A binder for this VRR-NUC domain-containing protein has to cover a patch of mixed chemistry, where aromatic and aliphatic side chains lie among serines and charged residues. The problem is to bury the greasy parts without stranding the polar ones, here with a 93-residue helical minibinder. All the effects described are judged from the interfaces of computer-predicted structures, and none is measured.

Target sequence: MPSPKTAFIPKISEVQFQQQVIDLARIYGYHLTYHPFDSRRSRAGWPDLVLANSARSRVLIRELKTDVGKVSPDQLEWLGVLQLSGINAGVWRPMDLRNGHIIKDLRGDE

Starting binder: ELYIEGMSPEAARALRRRAERIYEEVRREFPDDDEDDDDVEVFLDLMDLAFFIVLARAASSSDLNSEASLNALASSFRSLLRSMFASFKALRR

In silico complex, binder last:
């Protein structure tokens, strides 16, 4: 007999969110992605995704979180280093997909 | 292992060797007065990330096997690595 239970309606997982983001990025022309499948995330603050749109020479680097996930001090340091170095780096959460911020980032509307 | 579309294995290996030499040159520009083993690991992580970023940007390049393209990639890597090391030091102050 399967265990019910209180978690019948699952929240979107970081993995499910990541797959949605990768699929959407491909629609917007981002054909090169980086995700260390075997990293086990041993390096603190290492980015989850590097997305490249080859036609536009545009690179986005993003840390993916659940809506409630916290950005660790190590992750903030990596994001800060990248941002000060002029790299388009930031954090995406499922709410950013729902409110259109991810699509805006992928389009590059500035 | 990083696969680079449109680059021969020989060019990829040569580029990685150049990147390692550039790392050592740039690393000496940022001496460790308060040296910490954790800082060394950060510099190595930044090298790997900078290398990946430069290659990801270059994925749109038409000829990654030419000497001119490889020199441009190396120059871009050096510039980014310097910027990252400077930013890291600034944030730790």
């Amino acid at each position: 007999m399967p265990s019910p239970k209180t978690a019948f309606i699952p929240k979107i997982s970081e993995v499910q969110f990541q797959q949605q983001v990768i699929d959407l990025a491909r629609i917007y022309g981002y054909h090169l992605t980086y995700h260390p499948f075997d990293s086990r995330r041993s390096r603190a603050g290492w980015p989850d995704l590097v997305l490249a749109n080859s036609a536009r020479s545009r690179v986005l680097i993003r840390e993916l979180k659940t809506d409630v996930g916290k950005v660790s001090p190590d992750q903030l340091e990596w994001l800060g280093v990248l941002q000060l170095s002029g790299i388009n780096a930031g954090v995406w959460r499922p709410m950013d997909l729902r409110n259109g911020h991810i699509i805006k980032d992928l389009r590059g509307d500035e | 292992e990083l696969y680079i579309e449109g680059m021969s294995p020989e060019a990829a290996r040569a580029l990685r060797r150049r990147a390692e030499r550039i790392y050592e040159e740039v690393r000496r520009e940022f001496p460790d007065d308060d040296e910490d083993d954790d800082d060394v690991e950060v510099f190595l992580d930044l090298m790997d990330l900078a290398f990946f970023i430069v290659l990801a940007r270059a994925a749109s390049s038409s000829d990654l096997n030419s000497e001119a393209s490889l020199n441009a990639l190396a120059s871009s890597f050096r510039s980014l690595l310097r910027s990252m090391f400077a930013s890291f030091k600034a944030l730790r102050r």

At the start, the binder's second helix runs from the target's Arg43, Trp46 and Trp78 across its strands, while the third lies against the target helix bearing Val81, Leu84 and Ser85. Each round makes replacements in the parent, the best binder so far.

In the first round, the D45M, A59T variant has intact predicted recognition of the target. The binder's Asp45, in the second helix, forms a salt bridge with target Arg43 and rests against target Trp46 and Trp78. Methionine keeps the packing without the charge, and binder position 59 only grazes the target either way. The bridge appears dispensable in this pair, and the parent stays.

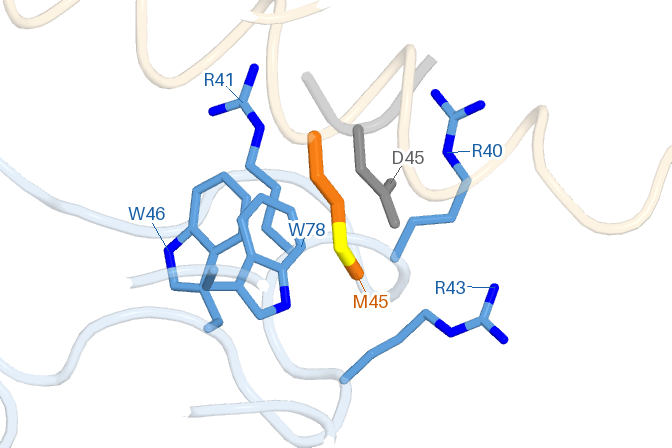
D45M near target Arg43, Trp46 and Trp78, with the old side chain gray, the new one orange and the target's residues blue. Here and below, any dashes link polar atoms that lie close in one sampled model; the text goes by what most predictions agree on, which may be fewer bonds.

Compared with the parent, the binder carrying D48I shows no real change in predicted affinity. Aspartate at this second-helix position brushes target Arg43, and isoleucine brushes target Phe37 instead. Neither seems close enough for its chemistry to matter, and the replacement is not kept.

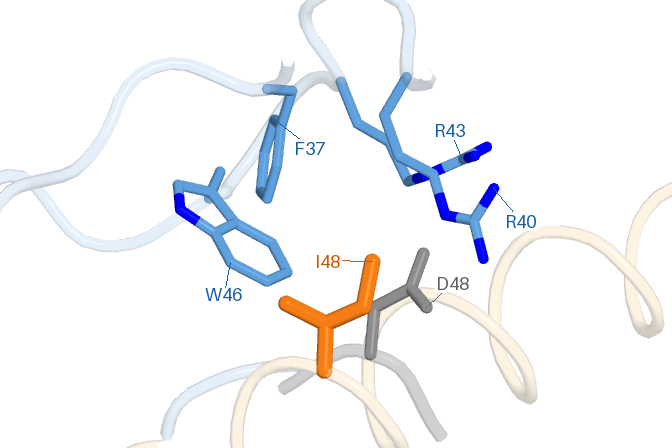
D48I with target Phe37, Arg40, Arg43 and Trp46.

A quick pass on A56L with F88M: the pair seems to hurt predicted binding badly. Leucine packs against target Ala52 and Val59, which alanine hardly reaches, and methionine in the third helix adds target Glu77 to the existing contact with Val81. However, binder Phe52 leaves target Tyr34, and binder Ser87 loses its hydrogen bond to target Ser85. The new side chains may disturb how the helices sit, though neither can be blamed alone.

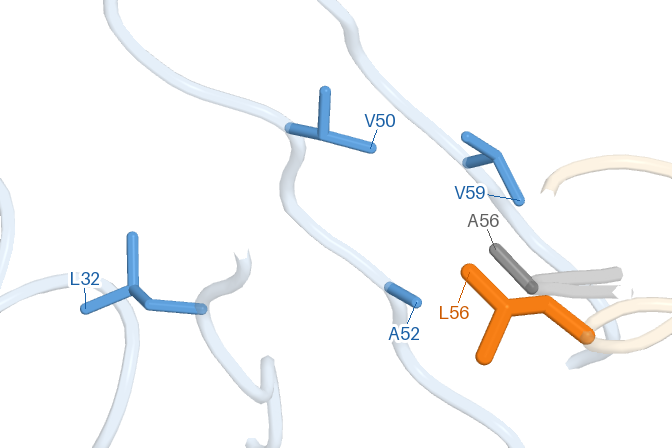
A56L with target Leu32, Val50, Ala52 and Val59.

Carrying A14R and D45G, the binder is essentially unchanged in modelled binding. Position 14, in its first helix, makes no lasting target contact. Glycine at 45 gives up the Arg43 salt bridge and most of the packing, and the pose shifts, again suggesting that Asp45 is not essential. The parent is retained.

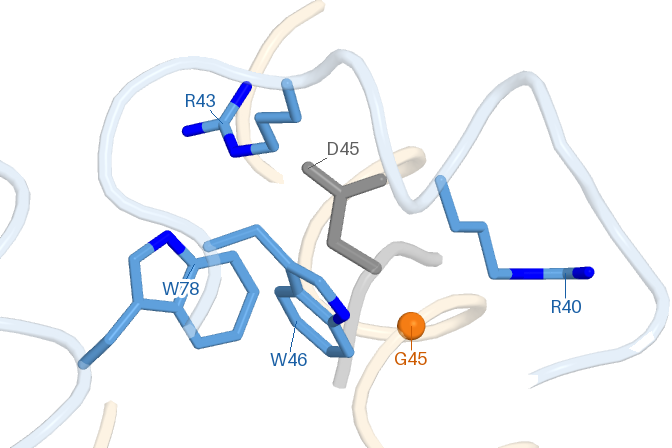
D45G with target Arg40, Arg43, Trp46 and Trp78.

In the D37E, S87N variant, predicted recognition is better. Binder position 37 stays clear of the target. At 87, in the third helix, asparagine keeps serine's packing on target Val81 and Leu84 and its hydrogen bond to Ser85, and adds a bond to the Leu84 backbone. The amide's longer reach is the likelier cause, although the replacements are not separated. Both enter the new parent.

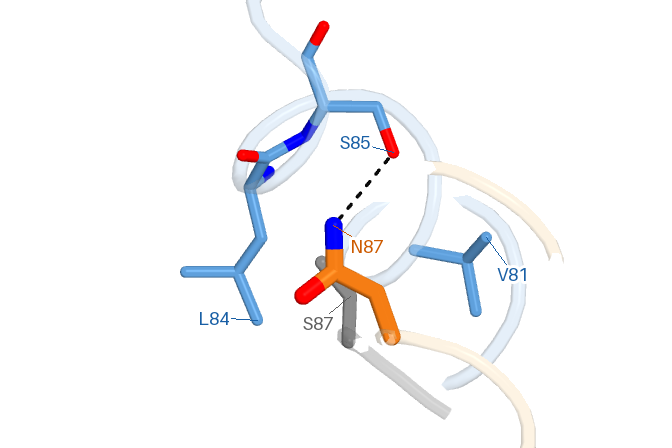
S87N with target Val81, Leu84 and Ser85.

Against this parent, the binder with D45S and I53M shows a large loss of predicted affinity. Its Asp45 had touched target Trp46 and its Ile53 target Ile87, but the variant cannot be placed reliably, so there are no new contacts to read. Earlier tolerance at 45 casts suspicion on the loss of the branched isoleucine, without proving it.

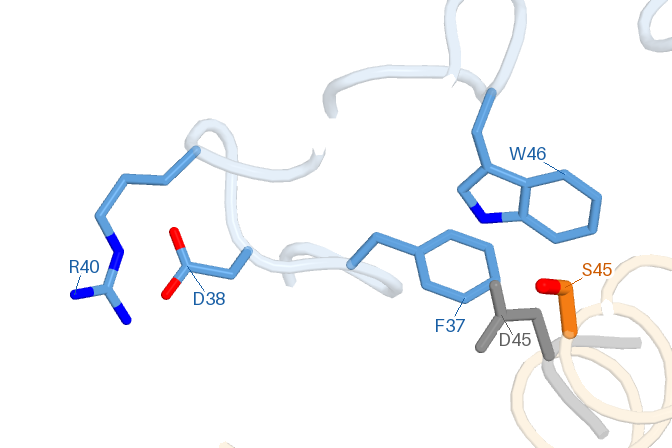
D45S with the target's Phe37, Asp38, Arg40 and Trp46.

R92K, taken alone, seems to hurt predicted binding. Arg92, in the binder's tail, forms a salt bridge with target Glu77, which lysine scarcely touches. The charge is the same, so arginine's reach and broad guanidinium group probably make the difference.

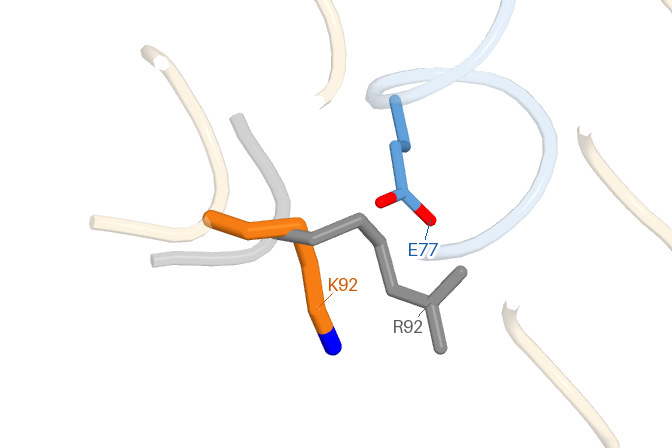
R92K with target Glu77.

Carrying N87M, the binder is severely impaired in modelled binding. Methionine still lies on target Val81 and Leu84 but cannot supply the hydrogen bonds to Ser85 and the Leu84 backbone. Nearby, binder Phe88 loses target Val81. This end of the target helix appears to need a polar partner.

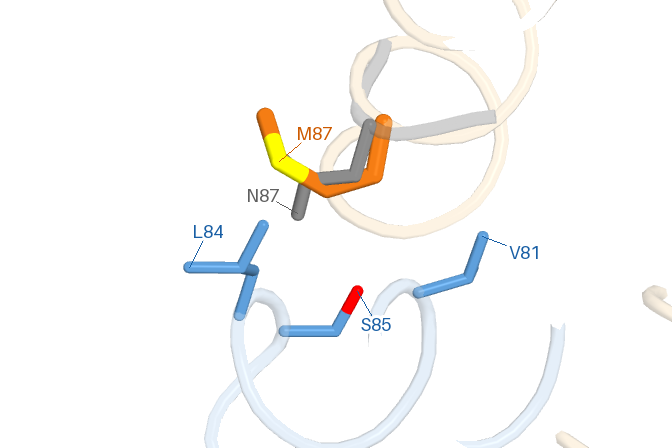
N87M with target Val81, Leu84 and Ser85.

In the I53F, F88Y variant, predicted recognition is far poorer. In the parent, Ile53 meets target Ile87, and Phe88 meets target Trp78 and Val81. The variant has no dependable pose. A bulky ring at 53 or a hydroxyl at 88 could each upset nonpolar packing, and the round cannot distinguish them.

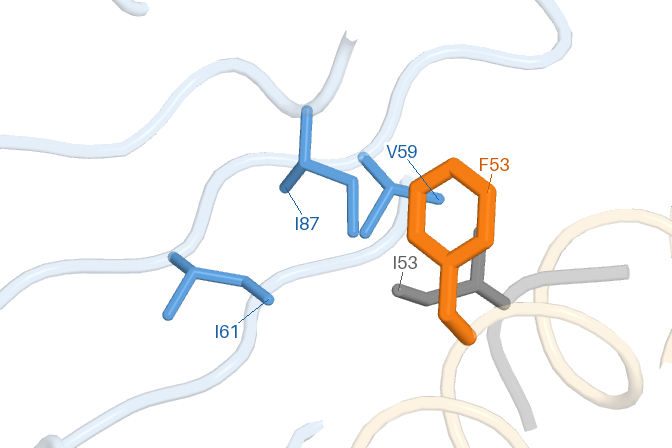
I53F with target Val59, Ile61 and Ile87.

Compared with the parent, the binder carrying V42A shows a gain in predicted affinity. Both side chains touch target Trp78, but with alanine, binder Asp38, a turn earlier in the second helix, gains a salt bridge to target Arg43. The smaller residue may let this end of the helix settle more favorably. The gain comes despite losing the bond from binder Asn87 to the target backbone and the contact of binder Phe88 with target Val81. This variant becomes the parent.

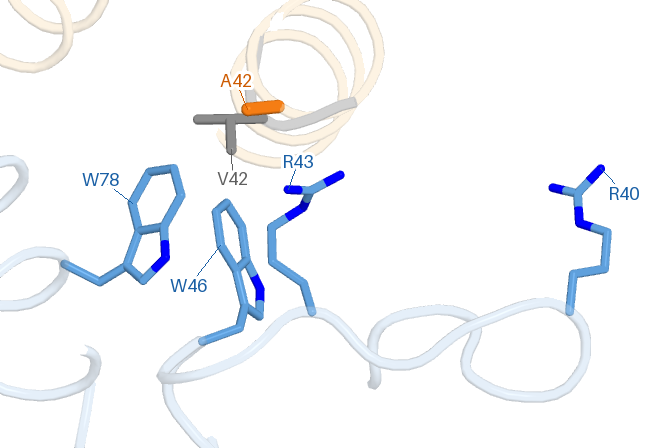
V42A with target Arg40, Arg43, Trp46 and Trp78.

L46M with F52W seems to hurt predicted binding. Methionine touches target Trp46 and Trp78 just as leucine does. Binder Phe52 sits among target Leu32, Tyr34, Val50 and Ala52, whereas tryptophan moves toward Thr33 and His35, keeping Tyr34 and bonding to the His35 backbone. The binder's Asp38 salt bridge also goes. The indole may be too large for the phenyl ring's seat, though L46M could contribute.

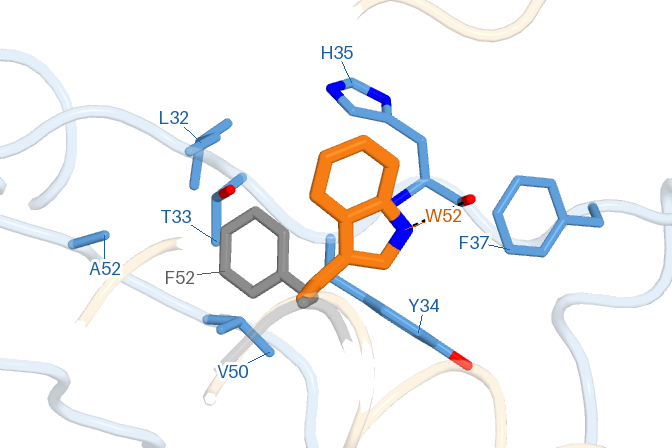
F52W with target Leu32, Thr33, Tyr34, His35, Phe37, Val50 and Ala52.

Carrying D38I, the binder is strongly impaired in modelled binding. Isoleucine cannot pair with target Arg43 and finds no other steady partner. The pose shifts, and binder Leu49 and Phe52 both leave target Tyr34, suggesting that the salt bridge helps hold the whole helix in place.

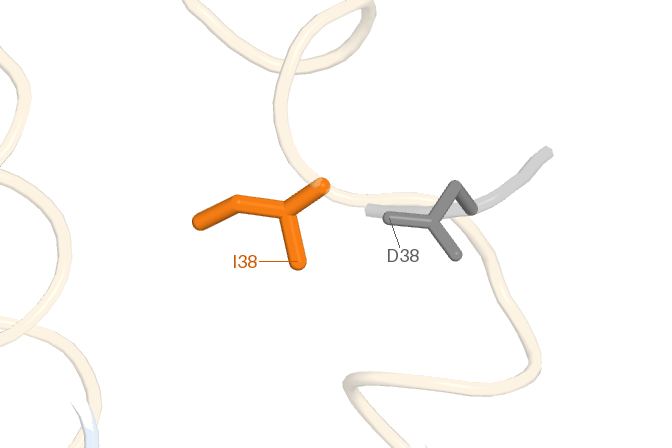
D38I, with the old binder laid onto the new pose and no target residue near enough to be drawn.

In the S83A variant, predicted recognition is intact. Alanine at this third-helix position still touches target Ser85 and adds a hydrogen bond to it through the backbone. The binder's hydroxyl seems unnecessary here, and with no gain the parent stays.

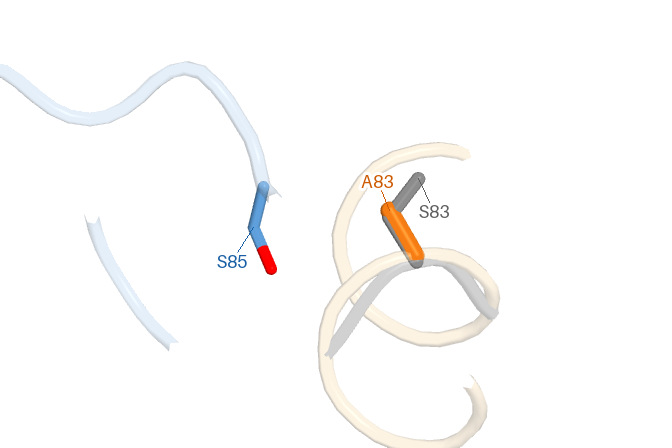
S83A with target Ser85.

Relative to the parent, the binder with E41G shows about the same predicted affinity. Glu41, in the second helix, forms a salt bridge with target Arg43, and glycine substitutes a backbone hydrogen bond. With binder Asp38 and Asp45 nearby, this acid may be redundant. The replacement is not carried forward.

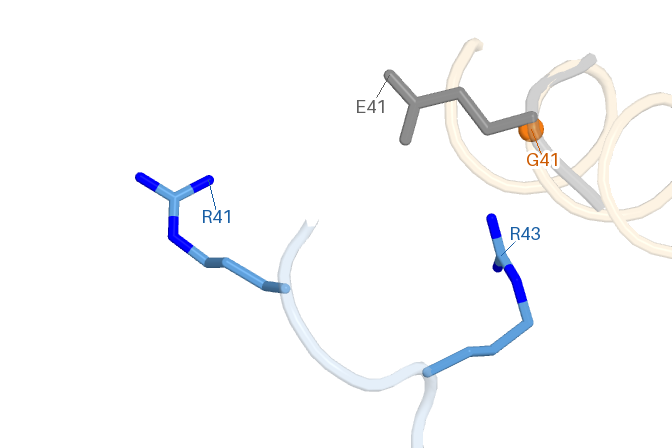
E41G with target Arg41 and Arg43.

F52I seems to hurt predicted binding greatly. Isoleucine only skims target Thr33 and Val50, abandoning the phenyl ring's packing on Leu32, Tyr34 and Ala52. Binder Leu49, Ile53 and Asp38 lose contacts too. Hydrophobicity alone appears insufficient where a flat ring of the proper size can span the strands.

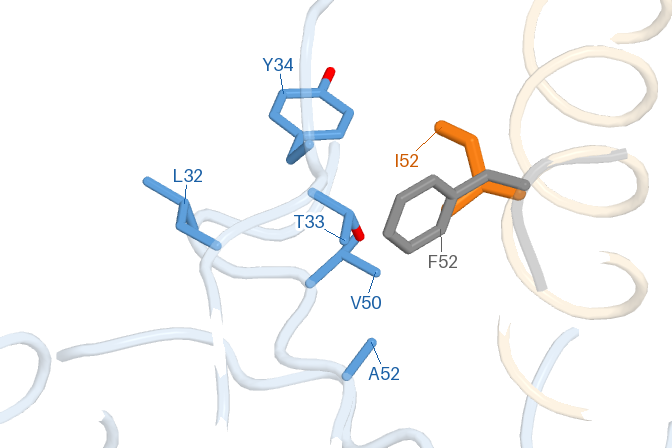
F52I with target Leu32, Thr33, Tyr34, Val50 and Ala52.

Carrying A42I and R92E, the binder is heavily impaired in modelled binding. Isoleucine still touches target Trp78, but the binder's Asp38 salt bridge disappears, consistent with a preference for a small residue at 42. Arg92 only grazes target Glu77 in this parent, yet glutamate there brings like charges near each other. Either replacement could be responsible.

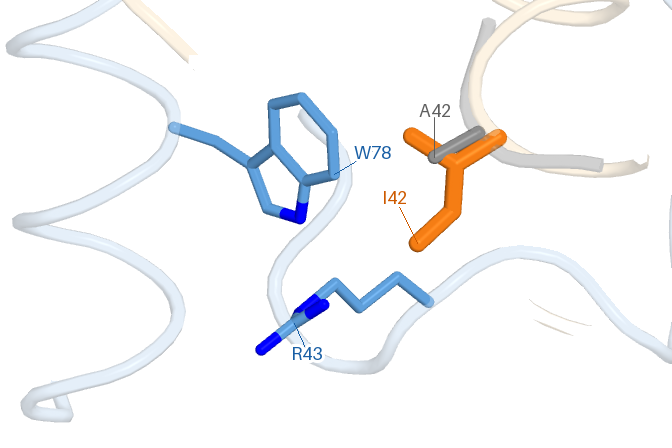
A42I with target Arg43 and Trp78.

In the A56E, A59Y variant, predicted recognition is poorer. Binder Ala56 bonds to target Ser54 through its backbone, while glutamate bonds to target His31 and Ser54 and touches Ala52. Tyrosine at 59, like alanine, hardly meets the target. Binder Leu49 and Phe52 both lose target Tyr34, so the added polar contacts may come at the cost of central packing. The parent stays.

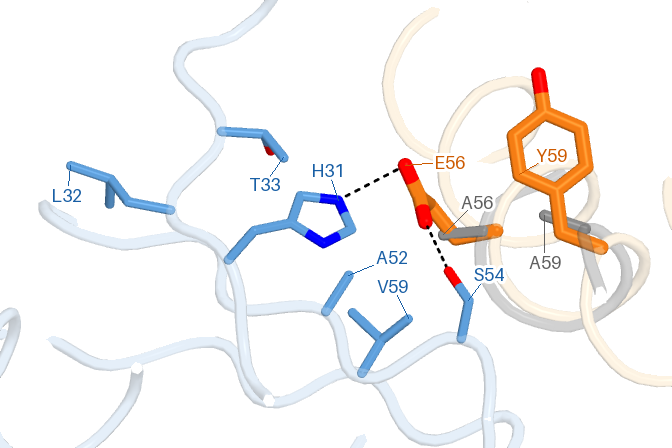
A56E and A59Y with target His31, Leu32, Thr33, Ala52, Ser54 and Val59.

The best design carries D37E, V42A and S87N. It is predicted to bind far better than the starting binder, with a confidently modelled interface.

Final binder: ELYIEGMSPEAARALRRRAERIYEEVRREFPDDDEDEDDVEAFLDLMDLAFFIVLARAASSSDLNSEASLNALASSFRSLLRSMFANFKALRR

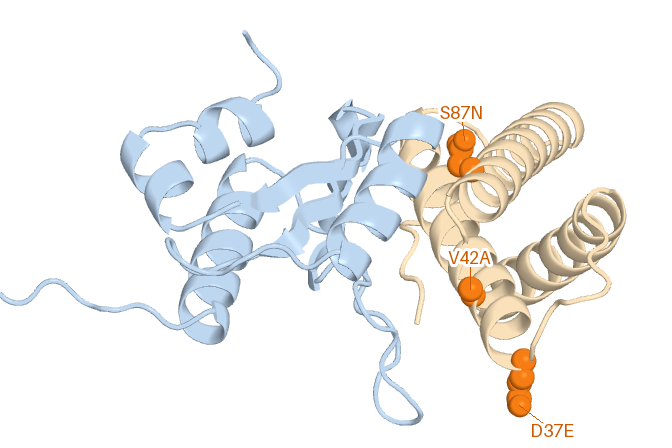
The final complex, with the target pale blue, the binder pale orange and the side chains that differ from the start as orange spheres.

For this target, the predictions favor a nonpolar center with well-placed polar contacts at its edges. The binder's Leu46, Leu49, Phe52 and Ile53 cover the target's Trp46, Trp78 and strand residues, notably Tyr34, while its Phe88 and Leu91 lie along the target helix. Binder position 52 does best with phenylalanine, 42 with a small side chain, 38 with an acid facing target Arg43, and 87 with a hydrogen-bonding residue such as asparagine facing target Ser85. At 92, arginine is preferred to lysine near target Glu77.

Binder positions 41, 45, 48 and 83 show room for variation. The predictions argue against the nonpolar swaps at 38 and 87 and an aliphatic residue at 52. More tentatively, since the evidence comes from paired replacements, they also argue against enlarging 42, 52 or 56 and against altering Ile53 or Phe88.